# Engineering a nanobody against a hexapod nuclear receptor protein

The target is a nuclear receptor domain-containing protein from Hexapoda.

Target sequence: MDIPCKVCGDRSSGKHYGIYSCDGCSGFFKRSIHRNRVYTCKAQGELKGRCPIDKTHRNQCRACRLTKCFQSAMNKDGEY

Starting nanobody, numbered sequentially like the target: EVQLVESGGGLVQAGGSLRLSCVASGIDIGTHVMAWYRQPPGNERDWVATIFRSMTQEADSVKGRFTVSRDNAKNTLYLQMNSLEPEDTATYYCWDLTGSIWGQGTLVTVSS

In silico complex, binder last:
């Protein structure tokens, strides 16, 4: 039984940072807040800030991926 | 066009307090993921705090001393900074993660 990652819909490996998430998105969130990475969405027009975040597209815009981590209620203090 | 304008920075003695403001236009901050980052002199930008709806998170280095908040009626994001230390000296940036827009920054200098 596969519970989908709340961020990208990939197969979750359990709860990370308070939500069901895959290792890719949980590792990405960890690196983003601990290494203080700054990302800029490079999409133009109506796509800016709205890049698709799914299993196949999640690496195409790190700014939108991080935004979706926060929107999905990832919380640094919710790690298990 | 979206604009974020930070204010409230300045020179303050160690142990003091400041409240930074970030006035937004062109967006409704109540529906966006908003954050504060800071850039100490000669260093990379560091995450400080994030707010989305009712959820706030602060970096461990400032937790208990800094509080992020907002006033949706004024479309303004705040950072209350208490018990300031010299290592808090940095340019503080407001960041709209959802819209991928930065403010221009406000300098905070904490002296001994």
């Amino acid at each position: 039984m596969d519970i989908p990652c709340k961020v990208c819909g990939d197969r979750s490996s359990g709860k990370h940072y308070g939500i069901y998430s895959c290792d890719g998105c949980s590792g990405f969130f960890k690196r983003s807040i601990h290494r203080n990475r700054v990302y800029t969405c490079k999409a133009q027009g109506e796509l800016k800030g709205r890049c698709p975040i799914d299993k196949t597209h999640r690496n195409q815009c790190r700014a939108c991926r991080l935004t979706k981590c926060f929107q999905s209620a990832m919380n640094k203090d919710g790690e298990y | 066009e979206v604009q974020l304008v930070e204010s409230g920075g300045g020179l303050v003695q160690a142990g003091g307090s400041l409240r930074l403001s970030c006035v937004a236009s062109g967006i409704d901050i109540g529906t966006h993921v908003m954050a504060w980052y800071r850039q100490p002199p000669g260093n990379e930008r560091d995450w400080v705090a994030t707010i989305f709806r009712s959820m706030t998170q602060e970096a461990d280095s400032v937790k208990g001393r800094f509080t992020v908040s907002r006033d949706n009626a004024k479309n303004t994001l705040y950072l209350q900074m208490n018990s300031l230390e010299p290592e808090d000296t940095a340019t503080y940036y407001c960041w709209d993660l959802t819209g991928s827009i930065w403010g221009q920054g406000t300098l905070v200098t904490v002296s001994s």

All structures and binding effects here are model predictions, and experiments might show otherwise.

## Mutant 1

The first mutation is G to M at position 99, in the binder's CDR3 loop, where glycine only grazes target K48. It is predicted to be neutral for binding. Methionine makes the same marginal contact, so its extra length seems to go unused. The starting design remains the baseline.

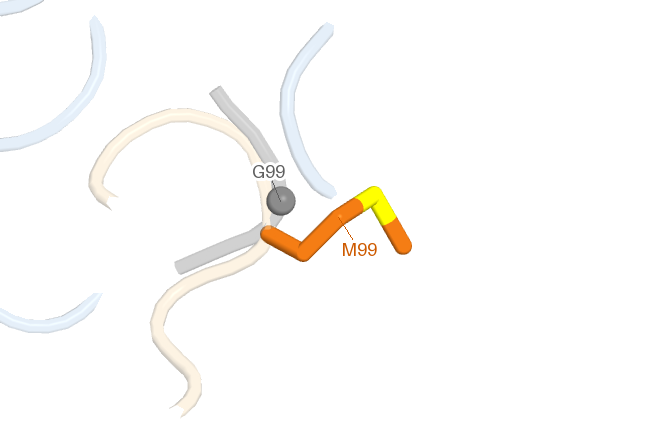
G to M at position 99, with the old residue gray and the new orange; target residues, blue in close-ups, are too distant to appear here. Throughout, dashed lines are the polar contacts of just the one model drawn; a bond that most other predictions lack is treated as absent in the text.

## Mutant 2

This mutant combines V to M at position 33 (CDR1) with T to V at position 50 (CDR2). V33 rests against target T67, F70 and Q71, and T50 against target F70. The binder bearing both is predicted to engage the target far less tightly than the baseline does. No reliable binding pose emerges. Methionine may crowd the target helix, but the two effects cannot be separated.

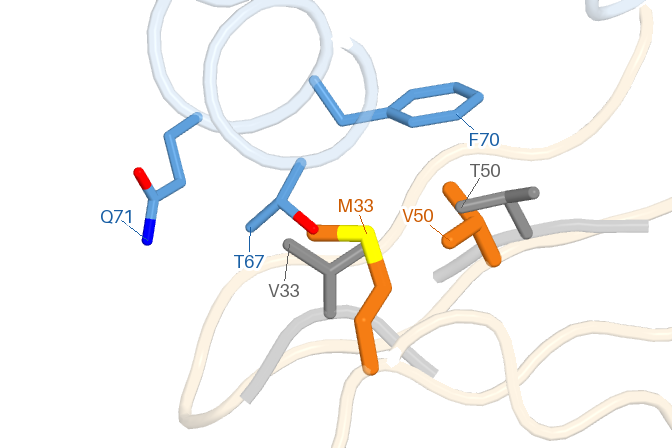
V to M at position 33 and T to V at position 50, with target T67, F70 and Q71.

## Mutant 3

CDR3 receives L to F at position 97, T to N at position 98 and G to A at position 99. L97 contacts target L66 and F70 and has a backbone hydrogen bond to T67, while the other two residues hardly reach the target. Swapped into the baseline, these changes greatly boost predicted binding, and the mutant becomes the new baseline.

F97 lies across target L66, T67 and F70, whereas N98 and A99 stay peripheral. Binder W95 trades target Y39 for V38, binder S100 gains target T40, and binder R45 leaves target V38. A broad aromatic ring plausibly covers the hydrophobic helix face better, although no mutation can be credited alone.

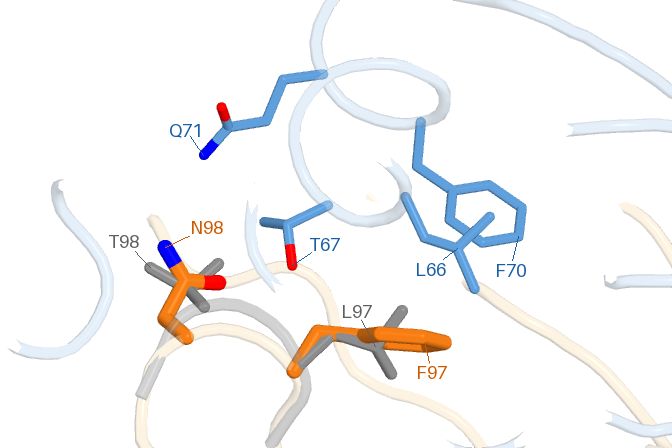
L to F at position 97 and T to N at position 98, with target L66, T67, F70 and Q71.

## Mutant 4

The mutation is Q to L at position 57, in CDR2. Q57 sits against target F70 and N75 and hydrogen-bonds to the backbone of M74 and K76. The change is predicted to be highly unfavorable for binding. The binder can no longer be placed with confidence, probably because leucine's side chain cannot supply those hydrogen bonds.

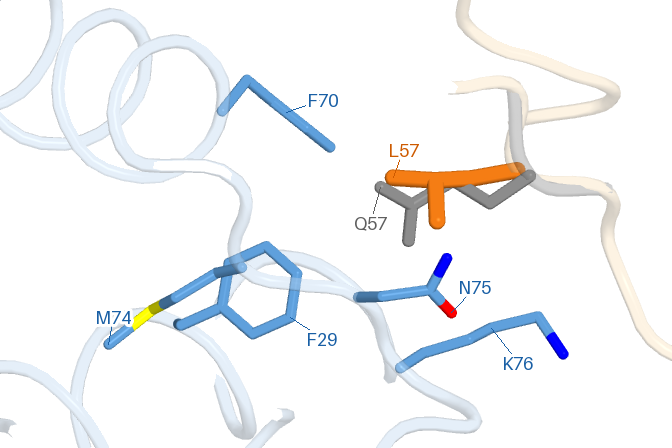
Q to L at position 57, overlaid on the earlier pose, with target F70, M74, N75 and K76.

## Mutant 5

T to I at position 50 replaces a side chain touching target F70. This binder is expected to engage the target about as tightly as the baseline does, and is not carried forward. Isoleucine keeps the contact, while binder V33 loses target Q71. The threonine hydroxyl appears dispensable.

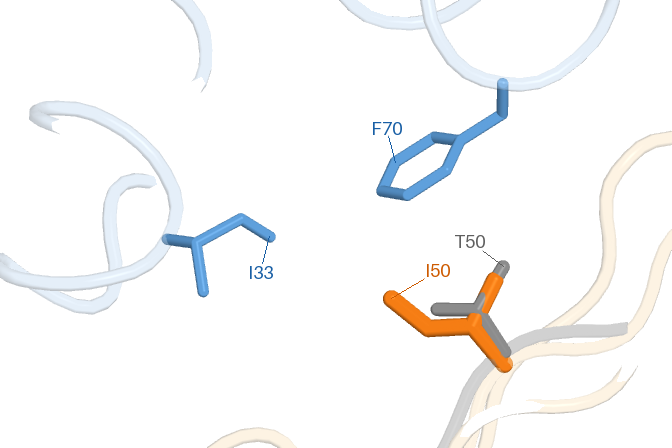
T to I at position 50, with target I33 and F70.

## Mutant 6

The mutations are F to I at position 52 and E to Y at position 58, both in CDR2, plus F to Y at position 97. F52 touches target Q71, E58 has a backbone hydrogen bond to target K76, and F97 covers target L66, T67 and F70. Together the changes severely impair predicted binding.

The pose shifts: I52 meets target N36, V38 and F70, Y97 meets target F29, F70 and N75, and Y58 finds no stable partner. Losing the ring at position 52 may contribute.

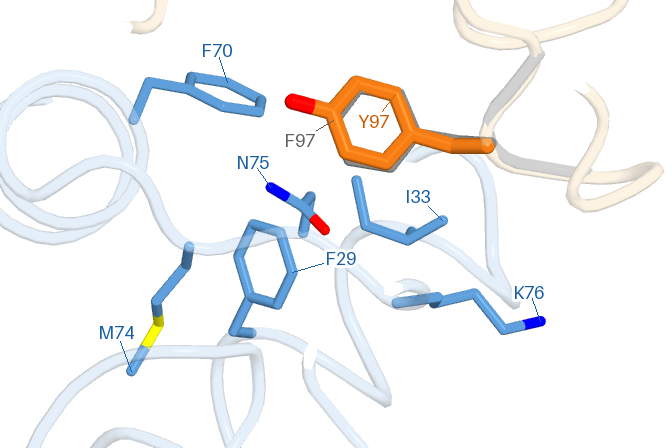
F to Y at position 97, with the old binder overlaid on the new pose near target F29, F70 and N75.

## Mutant 7

E to V at position 58 alters the residue whose backbone bonds to target K76. The mutation is computed to be neutral for binding, and the baseline stands. Valine preserves the bond, as suits a main-chain interaction, so the glutamate's charge seems unnecessary.

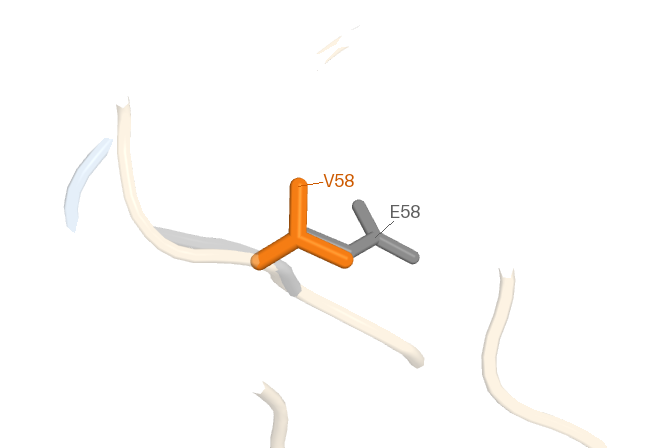
E to V at position 58, with no target residue near enough to show.

## Mutant 8

This mutant pairs F to I at position 97 with N to S at position 98. F97 covers target L66, T67 and F70, while N98 skims target K48, G49, T67 and Q71. The resulting binder is predicted to hold the target much less tightly than the baseline does. I97 retains target L66 and F70 but loses T67, and S98 settles against target G49 and T67. The serine's contacts apparently cannot make up for the missing ring.

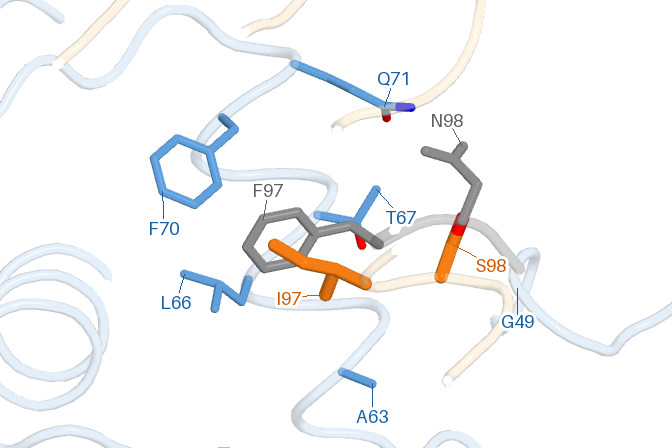
F to I at position 97 and N to S at position 98, with target G49, L66, T67 and F70.

## Mutant 9

Q to H at position 57 replaces the amide that bonds to the target backbone at M74 and K76. Introduced into the baseline, it sharply impairs modelled binding, and no dependable pose is found. Histidine can form hydrogen bonds, so glutamine's reach and geometry probably matter as well as its polarity.

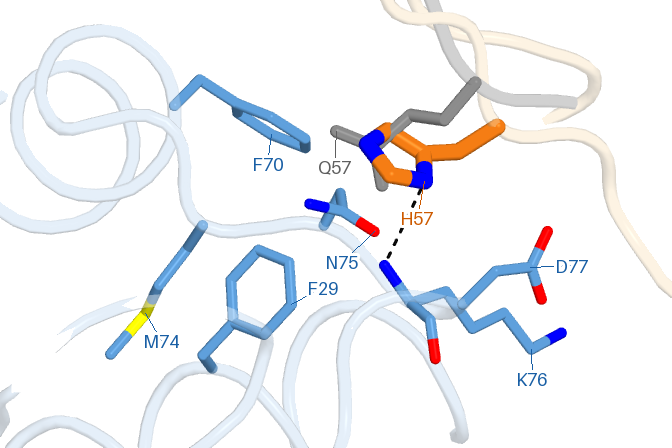
Q to H at position 57, with target F70, M74, N75 and K76.

## Mutant 10

F to N at position 52 removes the ring resting on target Q71. The mutation is predicted to be very unfavorable for binding. The binder adopts another pose, with N52 touching target N36 and hydrogen-bonding to the backbone of N36 and R37. The ring seems to help hold the original orientation, and the new bonds do not compensate for its loss.

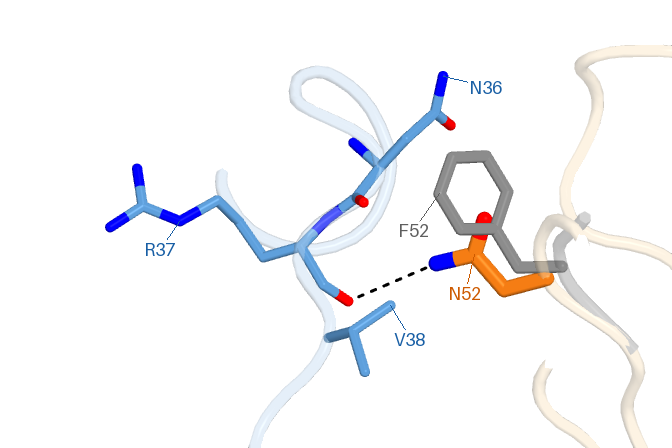
F to N at position 52, with the old binder overlaid on the new pose near target N36, R37 and V38.

## Mutant 11

The mutation is S to R at position 100, in CDR3. S100 nestles against target T40 and hydrogen-bonds to the backbone of C41. The binder bearing arginine is expected to engage the target far less tightly than the baseline does. Its placement is uncertain, but a long, charged side chain probably cannot fit where serine approaches the target backbone.

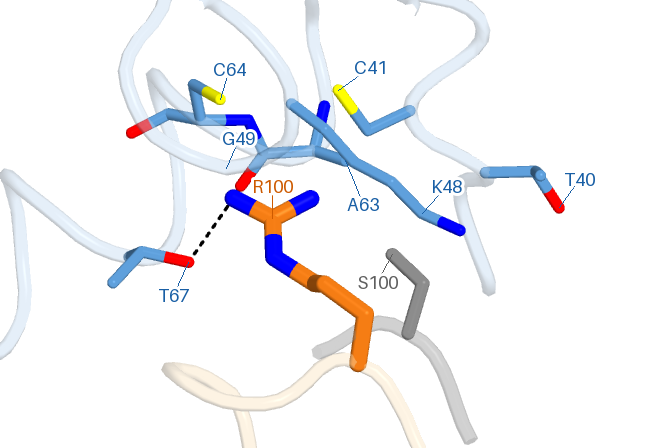
S to R at position 100, with target T40, C41 and K48.

## Mutant 12

This mutant carries T to S at position 56 and Q to R at position 57 in CDR2, with W to A at position 95 in CDR3. T56 brushes target N75, Q57 bonds to target M74 and K76, and W95 leans on target V38. These swaps greatly weaken predicted binding and leave no trustworthy pose. Replacing Q57 could suffice, given mutants 4 and 9, so the importance of W95 stays unresolved.

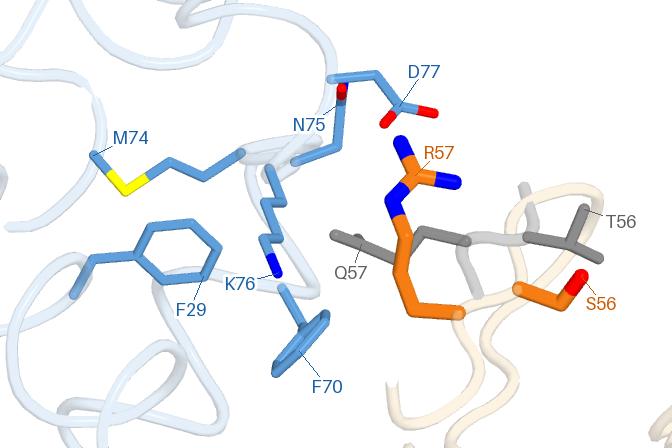
Q to R at position 57 and T to S at position 56, with target M74, N75 and K76.

## Mutant 13

F to Q at position 97 accompanies A to S at position 99. F97 spans target L66, T67 and F70, and A99 grazes target K48. The pair is predicted to be unfavorable for binding.

Q97 keeps target L66 and T67 and hydrogen-bonds to T67 and the A63 backbone, but loses F70. S99 stays marginal. Binder V33 loses target T67 and Q71, while binder M55 gains target Y80. The polar bonds may only partly repay the lost hydrophobic packing.

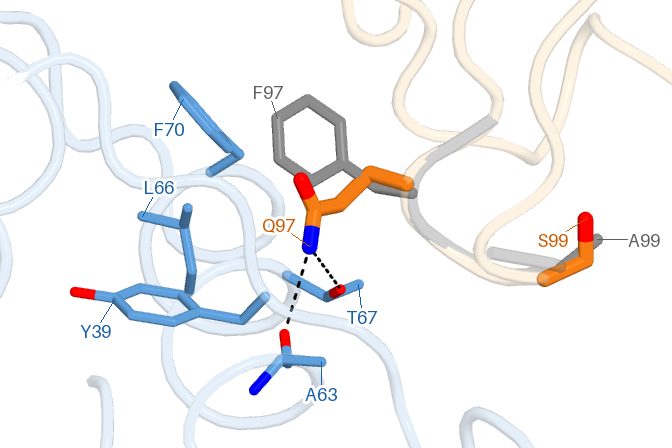
F to Q at position 97 and A to S at position 99, with target A63, L66, T67 and F70.

## Mutant 14

The mutations are F to Y at position 52 and T to F at position 56. F52 rests on target Q71, and T56 scarcely reaches target N75. The binder bearing both is predicted to engage the target more tightly than the baseline does, and replaces it. Y52 keeps a ring on target Q71, and F56 still only brushes target N75. These contacts do not explain the gain or reveal which mutation supplies it.

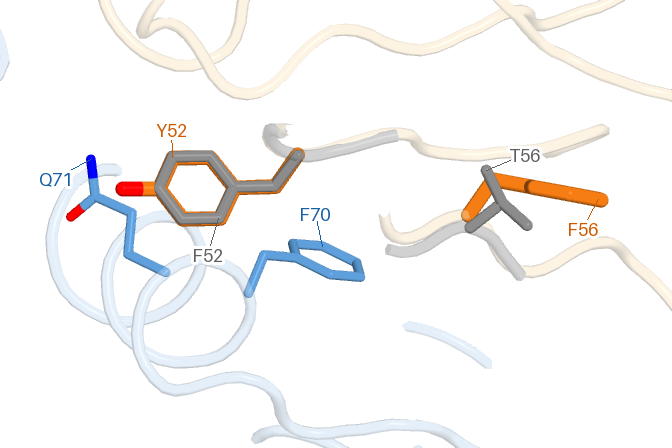
F to Y at position 52 and T to F at position 56, with target F70 and Q71.

## Mutant 15

T to R at position 50 lengthens a side chain that touches target F70. Swapped into the baseline, the change boosts predicted binding and is carried forward.

R50 still contacts target F70, and binder Q57 gains a hydrogen bond to target D77. Framework residue W47 gives up target I33, N36 and K76. Arginine may suit the aromatic ring through its long aliphatic stem or a cation–π interaction, although the surrounding rearrangement could also account for the gain.

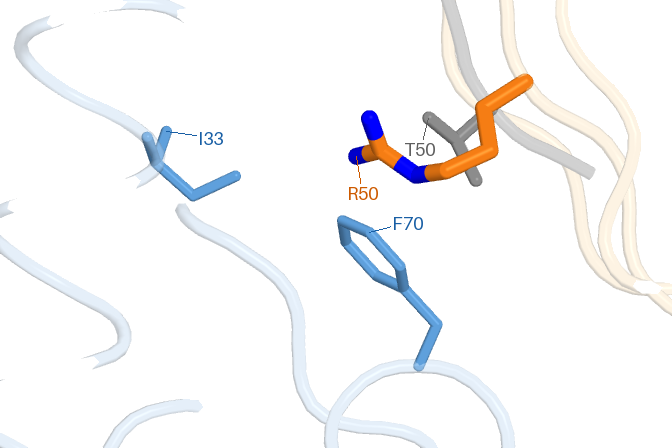
T to R at position 50, with target I33 and F70.

## Mutant 16

Y to L at position 52 exchanges the ring on target Q71 for a branched side chain. The mutation is computed to be strongly unfavorable for binding. Leucine still reaches Q71, but binder M55 loses target A73, and binder D60 loses its salt bridge to target K76. A flat ring may brace the wider interface in a way leucine cannot.

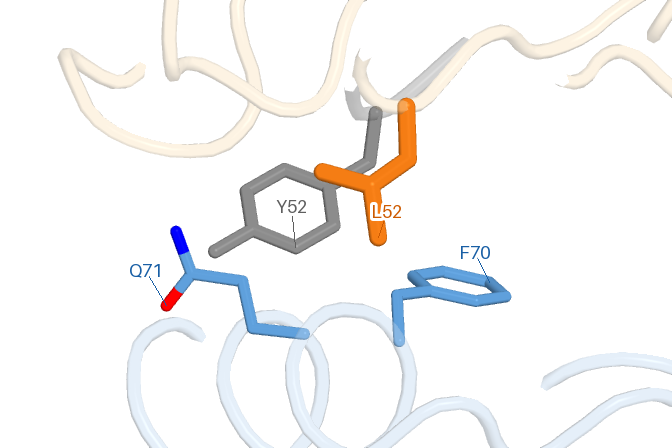
Y to L at position 52, with target F70 and Q71.

## Mutant 17

This mutant combines R to T at position 50, Y to V at position 52 and Q to Y at position 57. The old residues contact target F70, Q71 and D77, respectively. It is predicted to bind far less tightly than the baseline does.

In a different pose, T50 touches target F70, V52 meets target N36 and V38, and Y57 lies against target L66 and F70 while bonding to the Y39 backbone. Removing two apparent anchors, at positions 52 and 57, probably lets the binder reorient.

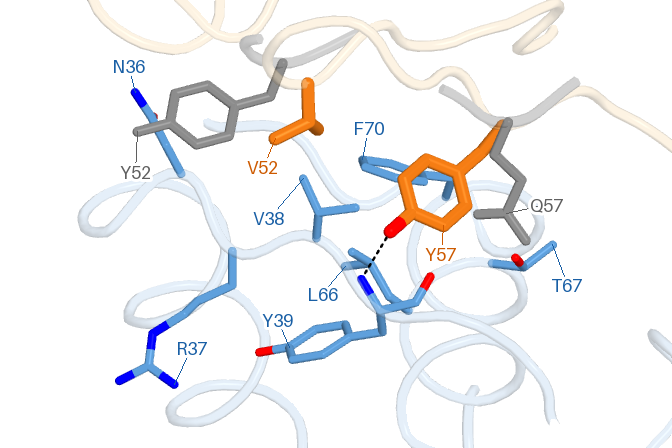
Q to Y at position 57 and Y to V at position 52, with the old binder overlaid on the new pose near target N36, V38, Y39, L66 and F70.

## Mutant 18

A to L at position 99 enlarges a residue that now has a backbone hydrogen bond to target K48. The swap leaves predicted binding essentially unaltered and is not kept. Leucine retains the bond, which presumably depends little on the side chain.

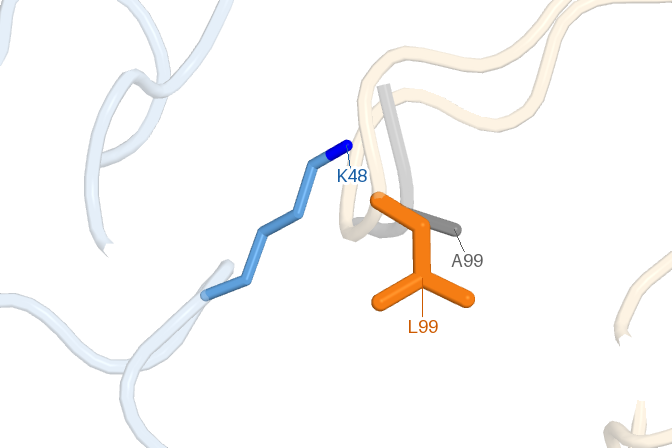
A to L at position 99, with target K48.

## Mutant 19

R to T at position 50, Y to F at position 52 and F to L at position 97 restore three starting residues. R50 touches target F70, Y52 target Q71, and F97 target T67 and F70. The combination is predicted to be highly unfavorable for binding.

Those contacts persist, and L97 adds target L66 and a backbone hydrogen bond to T67. Binder W47 regains target I33, N36 and K76, while binder Q57 loses its bond to target D77. The quality of the fit around the helix may matter more than the recovered contacts.

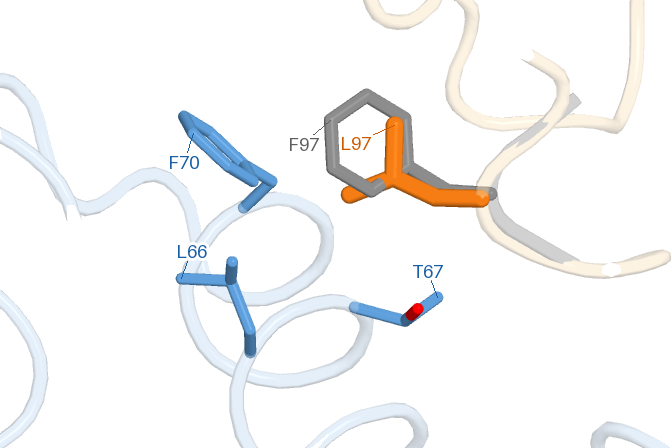
F to L at position 97, with target L66, T67 and F70.

## What the target wants from a binder

The best design is mutant 15, which inherits the mutations of mutants 3 and 14 and is predicted to bind far better than the start, with a confidently modelled interface.

Final sequence: EVQLVESGGGLVQAGGSLRLSCVASGIDIGTHVMAWYRQPPGNERDWVARIYRSMFQEADSVKGRFTVSRDNAKNTLYLQMNSLEPEDTATYYCWDFNASIWGQGTLVTVSS

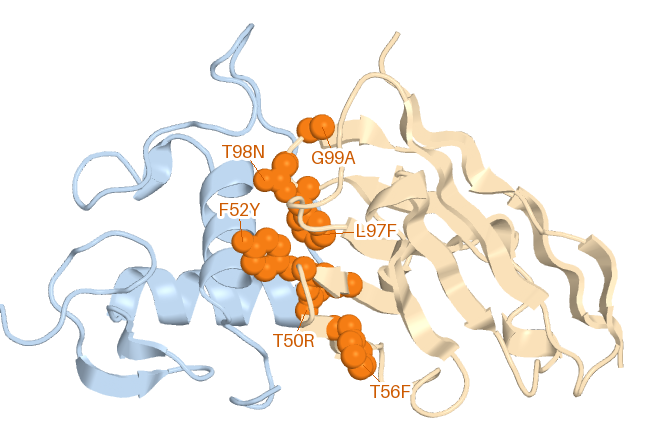
The final complex, with the target pale blue, the binder pale orange and side chains that differ from the start as orange spheres.

The predictions favor a binder that covers the target helix at T67, F70 and Q71. They prefer phenylalanine at binder position 97, an aromatic ring at 52 and arginine at 50, with V33 alongside.

On the target's loops, they favor well-fitted polar side chains: glutamine at binder position 57 for the target stretch from M74 to D77, and a small serine at 100 for the target C41 backbone. The best design also keeps binder D60 paired with target K76, and binder Y37, W95 and W102 around target V38, although none of these is tested alone.

Binder positions 58 and 99 bond through their backbones and tolerate the single substitutions tried. The changes to avoid, by these predictions, are replacing Q57, putting a bulky charged residue at 100, and giving up the ring at 52 or 97, even in exchange for new hydrogen bonds.